The target is the phosphatase-like domain-containing beta-lactamase hydrolase-like protein from Rhodospirillales.

Target sequence, possibly a single domain: MAIRQPAKVGKLLAGEQPSGDDLDVLKAQGVRSVVNLREDGERDRPSIPAEEGRQAEALGLSFVHLPVTVPELSPELVEQFRRTVDALPGPVYVHCGLGQRAVTLALIVDAQDTGASAEDAIRDAERQGFEITPEVKTFIRTQLDRD

Starting nanobody, numbered sequentially along the chain: QVQLQESGGGLVQAGGSLRLSCAASGGTSSIRTMAWFRQAPGKAREFAAGISFGTGRTDYEDSVKGRFTISRDNAKNTMYLQMNSLKPEDTAVYYCAAAKPEIYNPFSSPALYDYWGKGTQVTVSS

A model of the two together, with the target as the first chain:
């Protein structure tokens, strides 16, 4: 597998954009669904979302393209993400380009379920090797530390 | 917007056959996946059969395998469900559903289907 080992975040796997060969490996490891968070027009990727969707379909995987940008992060997007991953057969692999958006949404949903604080969630992401930018940390705090 | 219209329901004796149709209209060039769901009295809506318009791949709920056949006519934007060897347990309202183009293989997950018909009644008498 050319991509790095996915992060395990609650019931979700999160990471980098897979190639077609990577999708075969993820399926063999038990993945049943893929969520692509990249916008149309993003560069430095092995496939556009429609191509990845066709590759996933050919492998019998479920696939959803749910484009996410950091400036457009919102509570409504978090809820849409939750509904999407809850509707998909698991295990679910969520990805963007390098994994920050995927890990962020997965951590927020998992922390909402477990009651973890924003600082615990951020720390766990950083322990798994993901860099979280200050802008994204602010969003995570907004979602998790507002009681 | 995409609109779905079912037809072909009715009353049939056990062991009989029916063919359901679902015609899609309005923005249909982007439909990738369609499915039939059914809802028996007092029960939750459940997946029956699904088909990919792009690949032709089909999937069936176990209780209908070998008896039901889903098919498509891309020229008419129409999906069909041929139901053979019908049983009283097949009595239900049958719904046509379609997923948005960004969703691939939603088959048994009704939350992933955005467009729904109004349903057609199938009643199988013993």
């Amino acid at each position: 597998m050319a991509i790095r080992q996915p992060a395990k975040v609650g019931k979700l796997l999160a990471g980098e954009q897979p190639s077609g060969d990577d999708l075969d490996v993820l399926k063999a490891q038990g993945v049943r669904s893929v969520v692509n968070l990249r916008e149309d027009g993003e560069r430095d990727r092995p496939s556009i979302p429609a191509e990845e969707g066709r590759q996933a379909e050919a492998l019998g995987l479920s696939f959803v393209h749910l484009p996410v940008t950091v400036p457009e992060l919102s509570p409504e997007l978090v809820e849409q993400f939750r509904r999407t991953v809850d509707a998909l057969p698991g295990p679910v692999y969520v990805h963007c380009g390098l994994g920050q958006r995927a890990v962020t949404l997965a951590l927020i949903v998992d922390a909402q379920d477990t009651g973890a604080s924003a600082e615990d969630a951020i720390r766990d992401a950083e322990r798994q090797g993901f860099e979280i930018t200050p802008e994204v940390k602010t969003f995570i705090r907004t979602q998790l530390d507002r009681d | 917007q995409v609109q779905l219209q079912e037809s072909g329901g009715g009353l049939v004796q056990a062991g009989g056959s029916l063919r359901l149709s679902c015609a899609a209209s309005g923005g249909t060039s982007s439909i990738r996946t369609m499915a039939w769901f059914r809802q028996a009295p007092g029960k939750a809506r459940e997946f029956a059969a699904g088909i990919s318009f792009g690949t032709g791949r089909t999937d069936y709920e176990d209780s209908v395998k070998g008896r039901f056949t889903i098919s498509r006519d891309n020229a008419k934007n129409t999906m069909y469900l041929q139901m053979n060897s019908l049983k009283p347990e097949d009595t239900a309202v049958y719904y046509c559903a379609a997923a948005k183009p960004e969703i691939y293989n939603p088959f048994s997950s009704p939350a992933l289907y955005d467009y729904w018909g109004k349903g057609t009644q199938v009643t199988v008498s013993s």

All structures and binding changes here were computed by a predictive model, and none was measured.

## Step 1: R57H and I103R

The nanobody's R57, in CDR2, only grazed target E57, L59 and G60, while I103, in CDR3, rested against target V64. With R57H and I103R, predicted binding was far weaker. No reliable pose emerged. Placing a charge against hydrophobic V64 may have been costly, but the two substitutions were not separated.

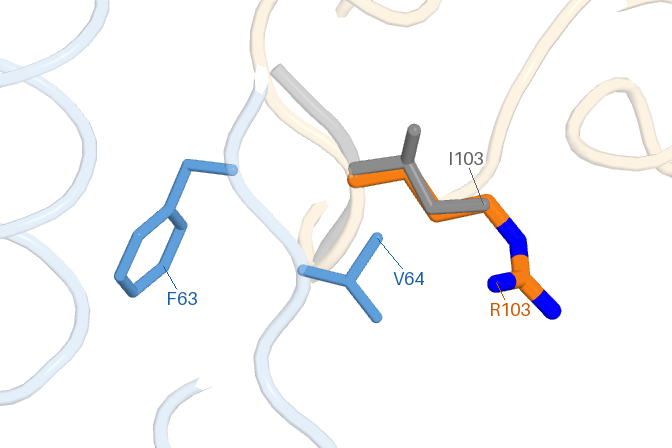
I103R beside target F63 and V64, with the old side chain gray, the new one orange and target residues blue. In every panel, a dashed line is a polar contact in that particular model; only those that persist from model to model count as bonds in the text.

## Step 2: I103L and D114N

I103L reshaped the side chain on target V64, and D114N neutralized a residue with no steady target contact. The variant ranked better and became the parent sequence. L103 stayed on V64, and N114 hydrogen-bonded to target Q80. The pose shifted: binder R32 and R57 formed salt bridges with target D40 and E57, respectively, and R32 also met P67. Binder S52 lost its hydrogen bond to target E57, and Y104 left target R54 and E57. The new polar contacts may explain the gain, though neither substitution was tested alone.

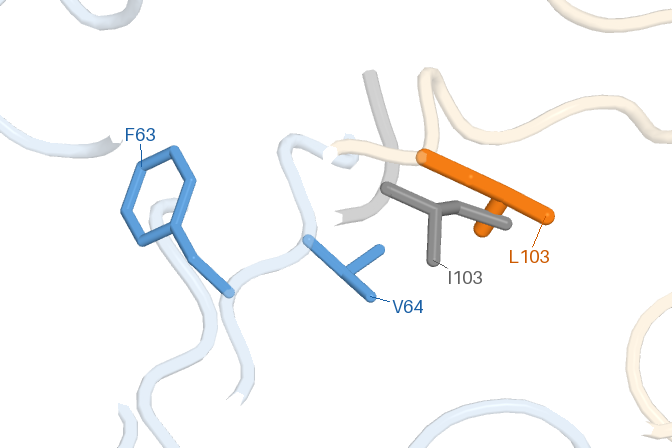
I103L with target F63 and V64.

## Step 3: R57A and N105L

R57A removed the arginine paired with target E57. N105L replaced a residue that touched target S62 and hydrogen-bonded to the backbone of L61 and F63. This was expected to be a far weaker binder. It could not be placed confidently, plausibly because neither new side chain can make those polar interactions.

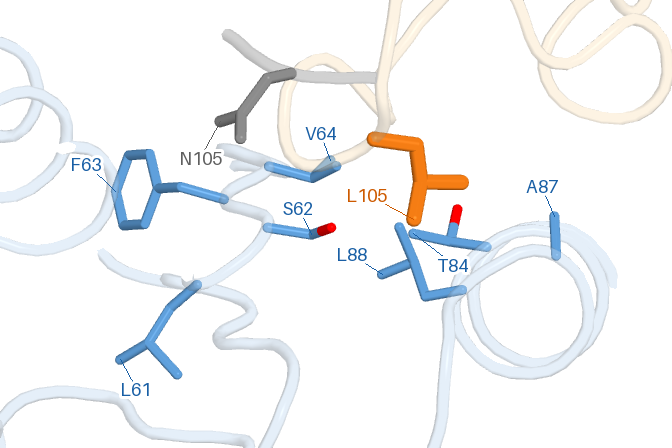
N105L overlaid on the parent pose, near target L61, S62, F63 and V64.

## Step 4: Y104Q and Y113S

Binder Y104 lay against target P49, A50, G53 and F63, hydrogen-bonding to the backbone of A50 and F63, while the backbone of Y113 bonded to target R83. Substituting Y104Q and Y113S made the design rank far worse. No dependable pose remained, so losing either aromatic ring could have been responsible.

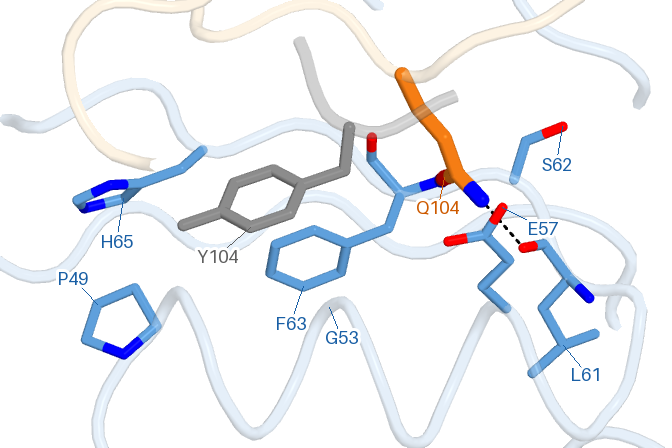
Y104Q among target P49, G53, E57 and F63.

## Step 5: E102T

E102T changed a binder residue whose backbone hydrogen-bonded to that of target H65, in a strand. Predicted binding became much weaker, and the pose was uncertain. Threonine can make the same backbone bond, so the contacts do not explain the loss.

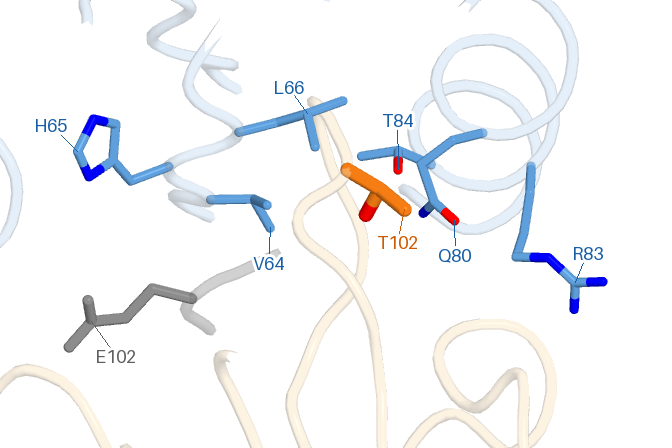
E102T overlaid on the parent pose, near target V64, H65 and L66.

## Step 6: S109L

Binder S109 only brushed target A87. Predicted binding was stronger with S109L, which was carried forward. The leucine lightly touched target A87, L88 and P89, while binder Y104 traded target P49 for R54. A larger nonpolar side chain probably suited this hydrophobic patch, although such light contact is only a partial explanation.

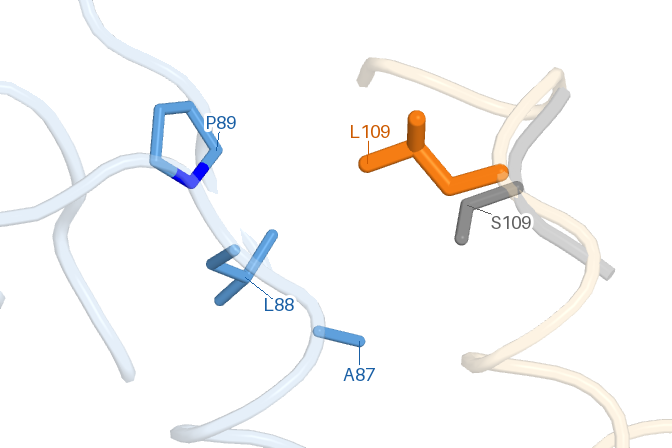
S109L beside target A87, L88 and P89.

## Step 7: Y104E and A111K

Y104E put an acid where tyrosine had touched target G53, R54, E57 and F63, and A111K put a base where alanine had met target A87. The pair ranked far worse and gave no trustworthy pose. Repulsion from target E57 or crowding at A87 could each have contributed.

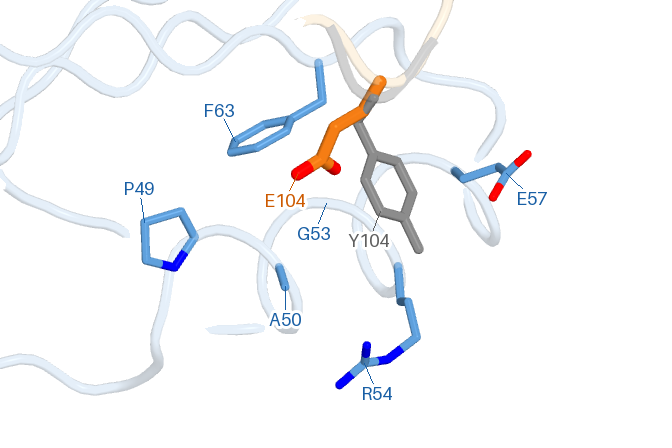
Y104E overlaid on the parent pose, near target G53, R54, E57 and F63.

## Step 8: A111V and N114F

A111V enlarged the residue on target A87, and N114F replaced the amide bonded to target Q80. The result was a much weaker predicted binder. V111 still met A87, while F114 lay against target E79 and R83. Contacts appeared elsewhere, including a hydrogen bond from binder Y115 to target E76, and Y104 left target R54. The added contacts may not have offset losing the Q80 bond, or valine may have fitted poorly.

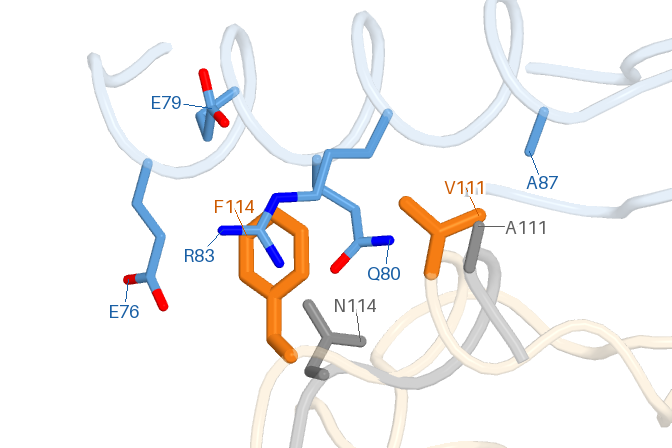
N114F and A111V with target E79, Q80, R83 and A87.

## Step 9: E102L and N114W

Binder E102 paired with the backbone of target H65, and N114 bonded to target Q80. With E102L and N114W, the design ranked far worse. L102 kept the backbone bond, whereas W114 covered target E79, Q80 and R83 without a hydrogen bond, and Y104 again left target R54. Together with step 8, this suggested that a small polar group suits this charged helical face better than a ring, although both steps included a second substitution.

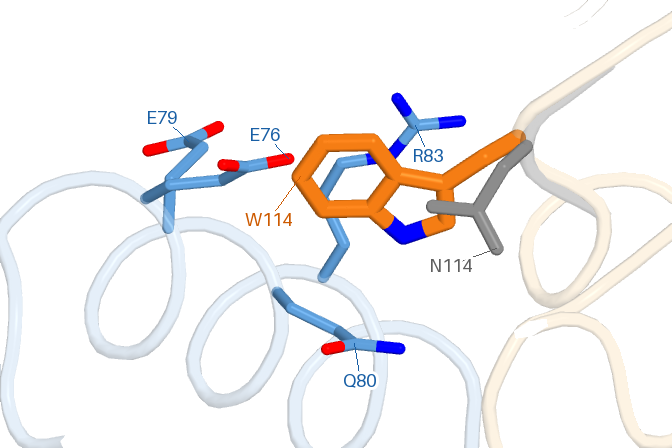
N114W with target E76, E79, Q80 and R83.

## Step 10: E102T and L103I

E102T was tried again at the residue paired with target H65, now with L103I, which restored the original side chain at target V64. Predicted binding strengthened, and this became the parent sequence. T102 kept the backbone bond, while I103 only skimmed target F63 and V64. Binder L109 settled onto target L88, Y104 moved from target G53 and R54 to P49, and N105 lost its bond to target L61.

The contacts do not readily explain the contrast with step 5. Threonine's effect apparently depended on the residue at binder position 103, 109 or both.

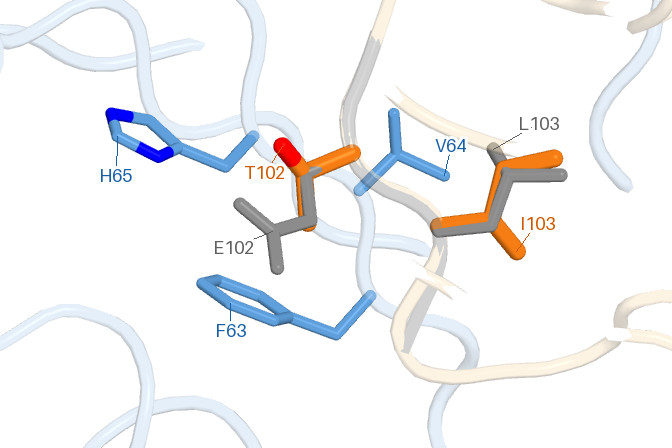
E102T and L103I along target F63, V64 and H65.

## Step 11: Y104F and L112P

Y104F removed the hydroxyl from the ring on target P49, A50 and F63, and L112P replaced a leucine nestled against target T84, A87 and L88. Binding was predicted to be far weaker, with no convincing pose. Proline could have both removed hydrophobic contact and distorted CDR3, but a role for the hydroxyl could not be excluded.

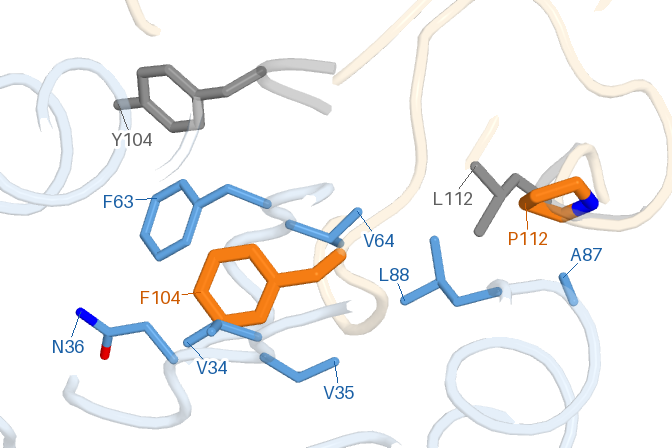
Y104F and L112P overlaid on the parent pose, near target F63, V64, A87 and L88.

## Step 12: Y104E and N105A

Binder Y104 and N105 both paired with the backbone of target F63, with Y104 also touching P49 and A50, and N105 touching S62. The Y104E and N105A variant ranked far below the parent sequence. Both backbone bonds survived, but E104 lost target P49 and A50, and A105 met target E57 instead of S62. Backbone pairing was apparently insufficient, and an acid near E57 may have added a penalty.

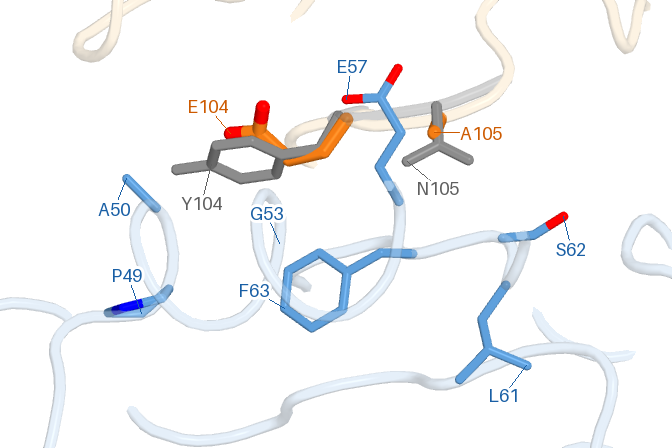
N105A and Y104E with target P49, A50, E57, S62 and F63.

## Step 13: K100S and P106L

K100S shortened a side chain lying on target Q80, and P106L replaced the proline against target S62. Predicted binding was weaker. Both contacts persisted, and L106 also reached target P89. However, the hydrogen bonds of binder N105 rearranged, R32 lost its salt bridge to target D40, and L109 came off target L88. Proline may have helped hold the loop's shape, though K100S could also have mattered.

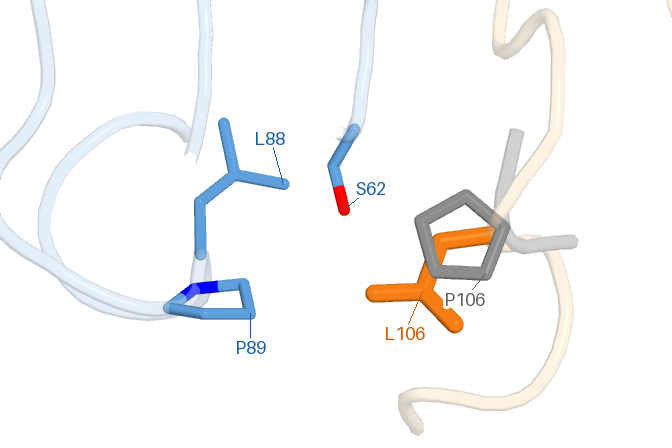
P106L beside target S62, L88 and P89.

## Step 14: L112M

Binder L112 sat against target T84, A87 and L88. L112M left the ranking essentially unchanged and was not kept. Methionine preserved those contacts and reached target V64, while the backbone of binder A111 bonded to target R83. This patch seemed to accept either hydrophobic side chain.

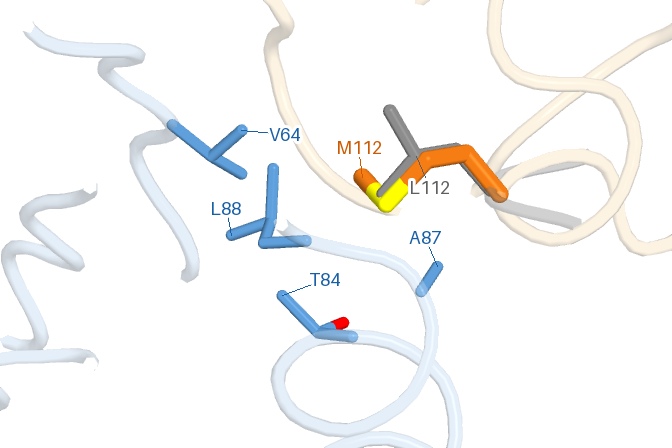
L112M among target V64, T84, A87 and L88.

## Step 15: Y104N and L109Q

Y104N replaced the ring on target P49, A50 and F63, and L109Q replaced the leucine on target L88. Predicted binding was about the same, so the parent sequence stayed. N104 kept the F63 backbone pairing and hydrogen-bonded to target E57 and the backbone of G53. Q109 bonded to the backbone of target A87, and binder N105 gained bonds to target L61 and F63. New hydrogen bonds probably compensated for the lost nonpolar contact.

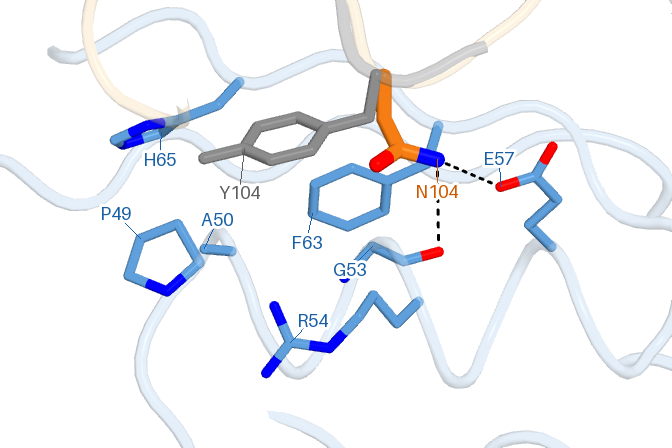
Y104N among target P49, A50, G53, E57 and F63.

## The resulting design and what the target favors

The best design came from step 10 and ranked far better than the start. It carried E102T, S109L and D114N, with position 103 back at isoleucine.

Final sequence: QVQLQESGGGLVQAGGSLRLSCAASGGTSSIRTMAWFRQAPGKAREFAAGISFGTGRTDYEDSVKGRFTISRDNAKNTMYLQMNSLKPEDTAVYYCAAAKPTIYNPFSLPALYNYWGKGTQVTVSS

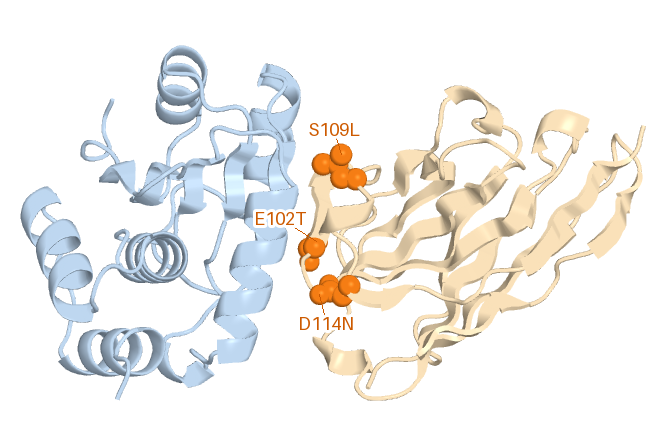
The final complex, with the target pale blue, the binder pale orange and side chains that differ from the start as orange spheres.

The predictions favor a CDR3 that runs along the target's strand, with binder positions 102, 104 and 105 making backbone hydrogen bonds to target H65 and F63. Nonpolar side chains surround this pairing: binder P101 on target V64 and L66, P106 on S62, and L109, A111 and L112 on the patch around A87 and L88. Methionine served equally at 112. Tyrosine suited 104, but a ring was not essential, since asparagine matched it when accompanied by Q109. Threonine at 102 was favored only alongside I103 and L109.

Around that core, the predictions favor polar partners: binder R32 and R57 for target D40 and E57, asparagine at 105 beside target S62, and asparagine at 114 for target Q80. They argue against arginine at 103, glutamate at 104, nonpolar residues at 105, larger residues at 111, proline at 112, aromatics at 114 and replacing R57. Each of those warnings comes from paired substitutions, so the individual costs remain uncertain.